# A Minibinder Against Pseudomonas Thioredoxin

The target was thioredoxin from Pseudomonas.

Target sequence: MIFTSRGCAACRYARQQLPRLRLPVERLVWIDAQENFGLVQRYEVFQLPALFLVQNGEFFGALHTSLTPADLRQALTEALARAPEELP

Starting binder sequence: RPLSEAERRLIGLLKMMIQLAADEAPDDEEGQAALARRYEEVVRLVAGRESARRIEREHGELYRELARRLSNPAALDYMQRGARRLLREIAREQ

A model of the two together, with the target as the first chain:
Amino acid sequence: MIFTSRGCAACRYARQQLPRLRLPVERLVWIDAQENFGLVQRYEVFQLPALFLVQNGEFFGALHTSLTPADLRQALTEALARAPEELP
Amino acid sequence: RPLSEAERRLIGLLKMMIQLAADEAPDDEEGQAALARRYEEVVRLVAGRESARRIEREHGELYRELARRLSNPAALDYMQRGARRLLREIAREQ
Repeated sequence: MIFTSRGCAACRYARQQLPRLRLPVERLVWIDAQENFGLVQRYEVFQLPALFLVQNGEFFGALHTSLTPADLRQALTEALARAPEELP
Repeated sequence: RPLSEAERRLIGLLKMMIQLAADEAPDDEEGQAALARRYEEVVRLVAGRESARRIEREHGELYRELARRLSNPAALDYMQRGARRLLREIAREQ
């Protein structure tokens, strides 16, 4: 899950670069923050872009990482090694 | 210059609100510049470890500018409630 806005430069970078990466996830789900502000509140989003990991129907929480390939892959690998979390 | 978690979240929240205002008025360069100036002042106060009360005052000025430009009442409410919580945490850290 990736929260974004059109006025966010880092979000435009993410939309361009992330689909080109080989990541240990099945798909990227893009959530416009303005159109989905109920989710922004529920997930307590405090920055854009905001990344949350869901895999095999399990929630693994927020990813706090730079969007470089190395950092992002490491953050995903570490998150998947932890116990799943409760949904917000 | 290591910011606390509450300080990072406050800066991120305010930046997010400015980005939402830019979505609503992409051609309002003057308004975006005014918001950026207010935001940069808050960042400078936070980075300079100014009192939570002084940070809150400058946040209030930014909120007033955003309230004129951002039409989503849920976003404004989230900003106000979120900033209040984070400023209380910052004050506890001082």

Every structure and every shift in binding described here came from computation, not from measurement.

## The first helix, facing target Q34 and F46

The first step changed L to N at binder position 20, and the predicted effect was much weaker binding. L20, in the first helix, had rested against target Q34 and F37 and made a backbone hydrogen bond to Q34. With asparagine, no reliable bound arrangement emerged. A polar amide was probably a poor substitute for leucine beside an aromatic ring. The starting sequence remained the working design.

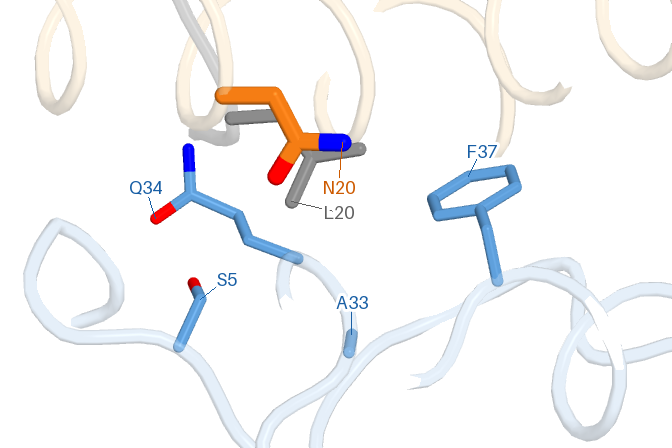
L to N at position 20 is shown with the old side chain gray, the new one orange, and target S5, A33, Q34 and F37 blue. Each close-up shows one of several predicted models, with close polar atoms joined by dashes; some don't hold up in repeat predictions, and the text doesn't count them.

With E to L at position 24 in place, predicted binding fell sharply. Binder E24, one turn farther along the helix, had formed a hydrogen bond with target Q34. A leucine side chain cannot make that bond, which may explain why the variant could not be placed with confidence. The edit was dropped.

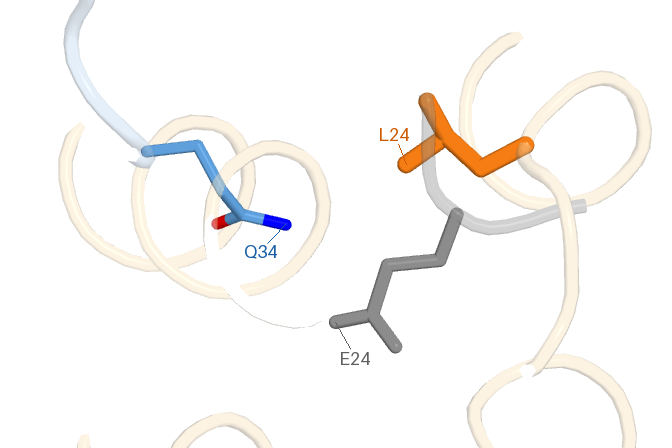
E to L at position 24 is shown with target Q34, the variant overlaid on the working design's pose.

The model estimated that L to F at position 13 diminished binding. Both residues lay against target F46 and shared a hydrogen bond with it, backbone to backbone. Binder M16 gained contacts with target F46 and Q47, and binder Y78 with target V40, while binder D23 moved away from the like charge of target D32. Binder R9, however, lost touch with F46, suggesting that the larger ring disturbed the fit there. Leucine stayed.

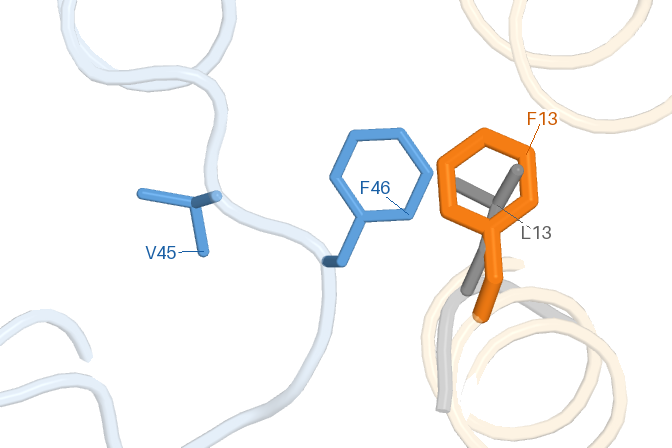
L to F at position 13 is shown with target V45 and F46.

In the next prediction, L to A at position 20 rendered the binder far less sticky toward the target. Where leucine had covered target Q34 and F37, alanine yielded no dependable pose, and it was discarded. Since alanine is also nonpolar, the position appeared to need adequate size as well as hydrophobic character.

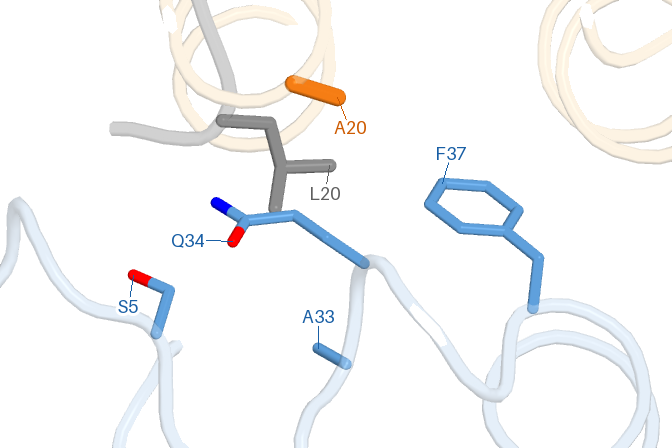
L to A at position 20 is shown with target S5, A33, Q34 and F37.

## The edge near target E44 and F46

The expected effect of R to K at position 85 was binding neither appreciably stronger nor weaker. Binder R85, in the fourth helix, had only grazed target E44, and lysine made no lasting contact. So marginal an interaction probably contributed little, and the working design kept arginine.

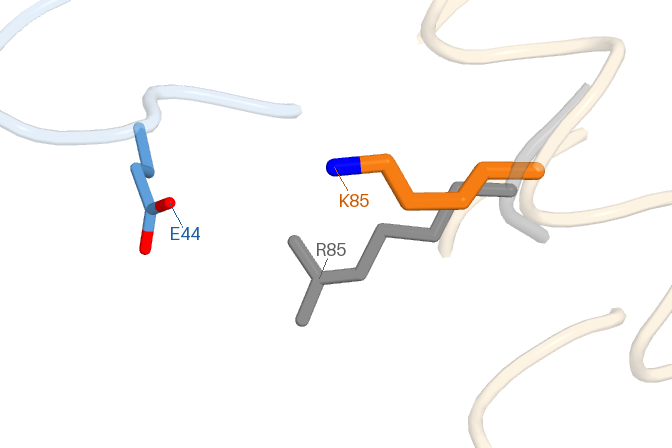
R to K at position 85 is shown with target E44.

With R to M at position 9 in place, computed binding stayed about level. Methionine leaned on target F46 from the first helix, as arginine had, so this contact did not appear to require a charge. Binder M16 added contacts with target F46 and Q47, and binder Y78 with F46, without evident benefit. The edit was not retained.

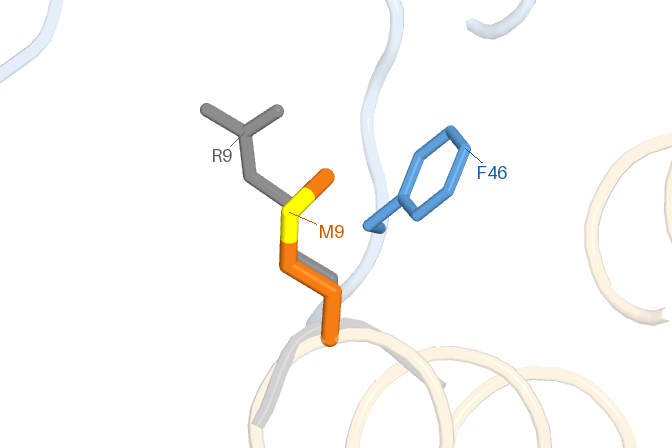
R to M at position 9 is shown with target F46.

## The face from target R6 to L48

The model estimated that E to Q at position 24 greatly diminished binding. The hydrogen bond to target Q34 disappeared, and the binder adopted another pose, in which Q24 merely brushed target N36. Glutamine preserves glutamate's size but, like leucine, lacks its charge, so the carboxylate itself may have mattered. E24 stayed.

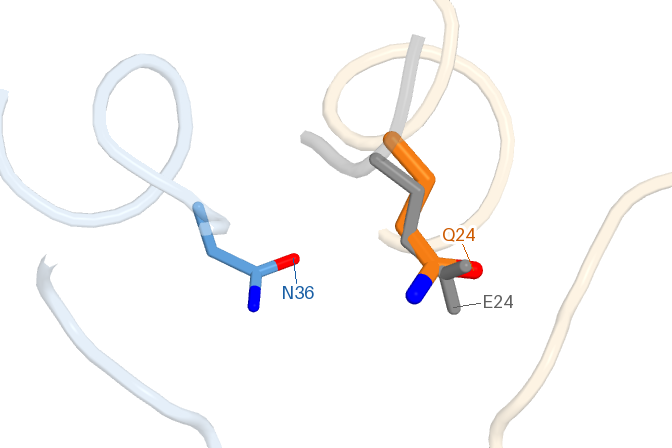
E to Q at position 24 is shown with target N36, the old binder overlaid on the new pose.

As modelled, M to F at position 16 left the binder much less sticky. Binder M16 had reached from the first helix to target V45 and L48, whereas the variant had no trustworthy placement and was set aside. Methionine can bend to follow a nonpolar surface, and a rigid ring presumably could not fit the same space.

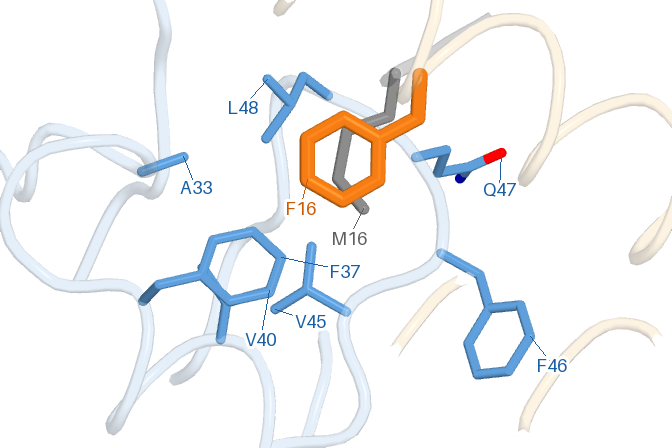
M to F at position 16 is shown with target residues including F37, V45, F46 and L48.

The predicted effect of D to Y at position 23 was far weaker binding. Binder D23 had touched target S5 and R6 and formed hydrogen bonds with the backbone of R6 and G7, despite the nearby negative charge of target D32. Tyrosine gave no convincing complex and was rejected. A short carboxylate readily accepts bonds from backbone amides, and probably suited this loop better than a bulky ring.

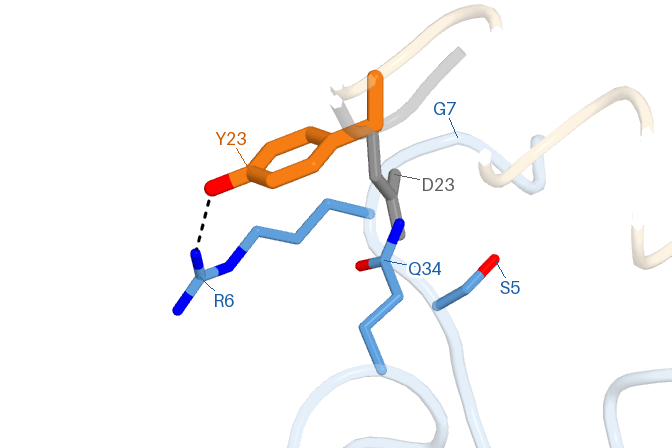
D to Y at position 23 is shown with target S5, R6, G7 and Q34.

With L to I at position 20 in place, modelled binding fell steeply. Isoleucine still met target Q34 and F37, but the backbone hydrogen bond to Q34 was gone. Isoleucine matches leucine in size while branching closer to the main chain. Taken with the asparagine and alanine steps, this suggested a need for leucine's particular shape, and L20 remained.

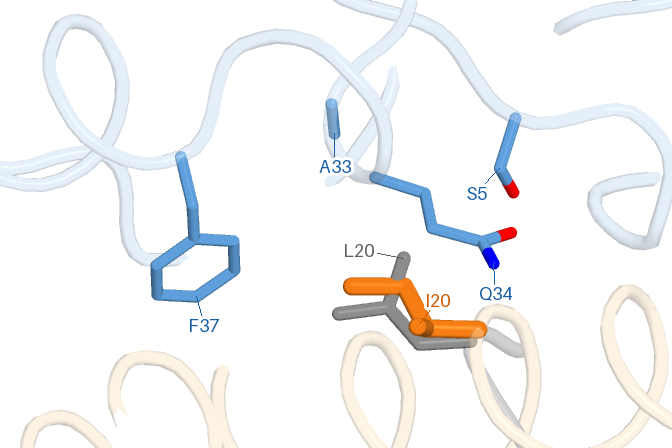
L to I at position 20 is shown with target S5, A33, Q34 and F37.

The model estimated that Y to N at position 78 severely reduced binding. From the fourth helix, binder Y78 had lain against target F37 and Q41 while forming a hydrogen bond to the backbone of target V45. Asparagine, probably too short to do both jobs, left the pose uncertain. The working design kept tyrosine.

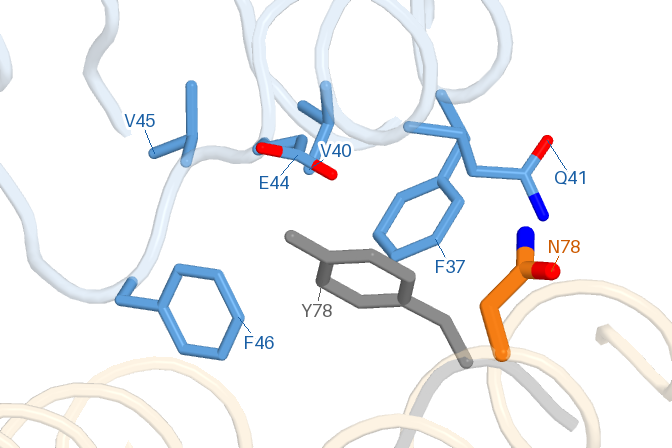
Y to N at position 78 is shown with target residues including F37, Q41 and V45, the variant overlaid on the working design's pose.

## Around the ring of target F46

In the following step, Y replaced L at position 13, and the binder was predicted to be far less sticky. Leucine's packing and backbone bond with target F46 gave way to a different pose, with tyrosine touching target N56 and G57 and bonding to their backbone. Both aromatic replacements had now fared poorly, implying limited room beside F46. The edit was dropped.

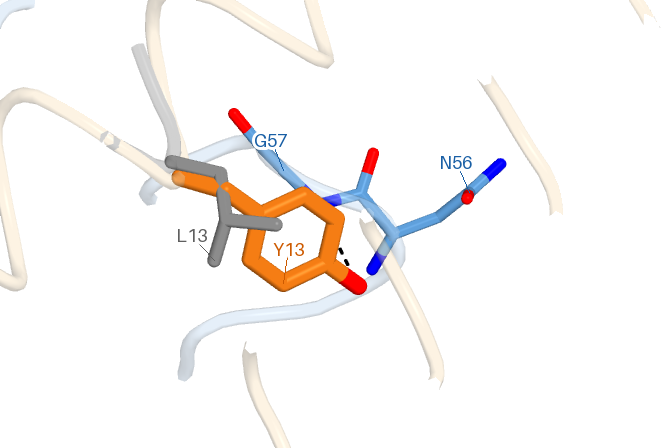
L to Y at position 13 is shown with target N56 and G57, the old binder overlaid on the new pose.

The computed effect of R to W at position 9 was weaker binding. Tryptophan preserved the contact with target F46, and binder Y78 gained packing against target V45 and F46. These contacts did not explain the decline, although a broad ring may have fitted less easily than a flexible chain. Tryptophan was not kept.

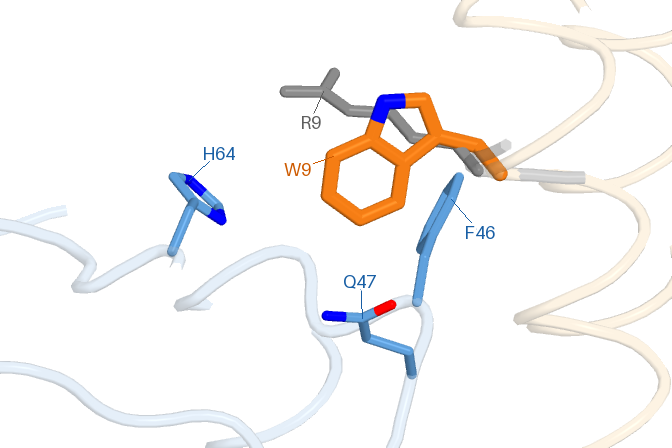
R to W at position 9 is shown with target F46, Q47 and H64.

With R to K at position 9 in place, predicted binding rose. Lysine rested on target F46, as arginine, methionine and tryptophan all had, so the contacts left its advantage unexplained. Perhaps a slender chain with a compact charged tip suited the site best. K9 entered the working design.

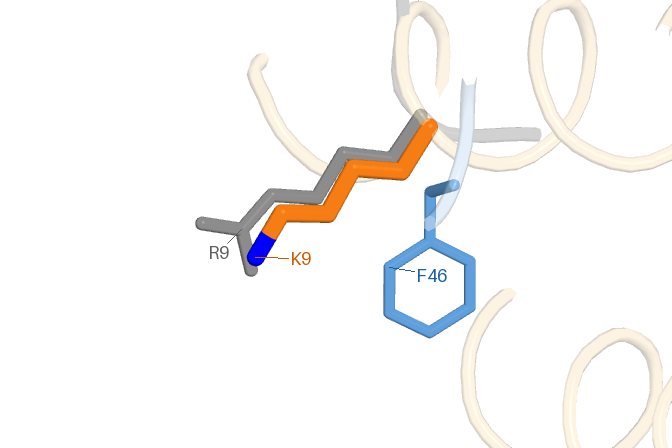
R to K at position 9 is shown with target F46.

## The fourth helix, facing target F37 and F46

The model estimated that A to I at position 75, added to the K9 design, boosted binding. Both alanine and isoleucine touched target F37, and no new partner appeared. The larger hydrocarbon side chain plausibly covered more of the same ring. I75 was carried forward alongside K9.

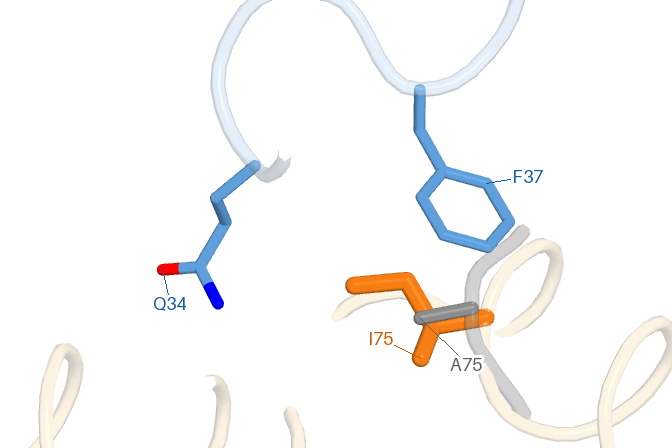
A to I at position 75 is shown with target Q34 and F37.

By prediction, G to N at position 82 rendered the binder stickier toward the target. Glycine had made no persistent contact, whereas asparagine reached target F46. Binder M16 also gained contacts with target F46 and Q47. Meanwhile binder D23 formed a salt bridge with target R6, giving up its contact with S5 and its bonds to the backbone of R6 and G7. Fuller enclosure of F46 may have helped, but its share could not be separated from these other shifts. N82 joined the working design.

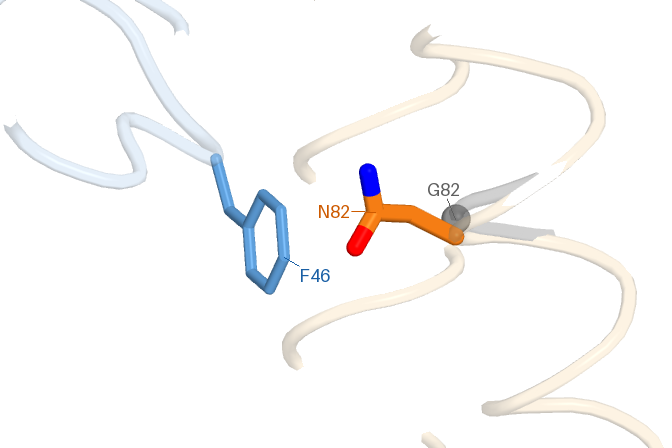
G to N at position 82 is shown with target F46.

## The interface as a whole

The best design combined R to K at position 9, A to I at position 75 and G to N at position 82. It was predicted to bind far better than the starting design, and its interface was modelled with confidence.

Final binder sequence: RPLSEAERKLIGLLKMMIQLAADEAPDDEEGQAALARRYEEVVRLVAGRESARRIEREHGELYRELARRLSNPAILDYMQRNARRLLREIAREQ

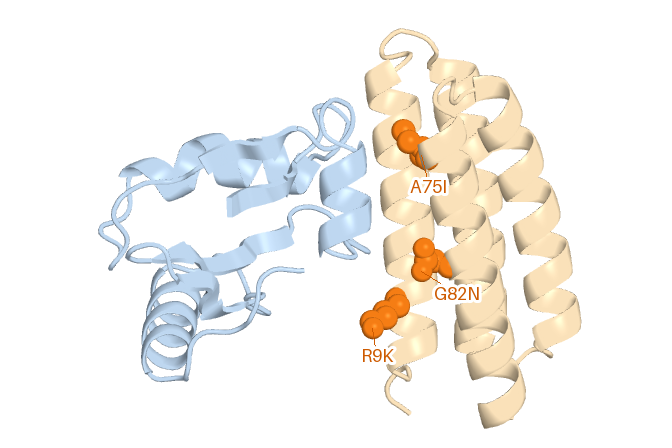
The final complex is shown with the target pale blue, the binder pale orange, and the side chains that differ from the start as orange spheres.

The predictions favored a binder built around two target rings, F37 and F46. Against F37, they preferred leucine at binder position 20, isoleucine over alanine at 75, and tyrosine at 78, which also bonded to the backbone of target V45. Around F46, they preferred lysine at binder position 9, leucine with its backbone hydrogen bond at 13, flexible methionine at 16, and asparagine over glycine at 82.

Among the polar positions, binder Q19 lay against target G7 and C8 but was never varied. The predictions favored aspartate at binder position 23, beside target R6, and glutamate at 24, although its bond to target Q34 was no longer evident in the final complex. They argued against aromatic replacements at binder positions 9, 13, 16 and 23, neutral residues at 24, a short side chain at 78, and smaller or differently branched residues at 20.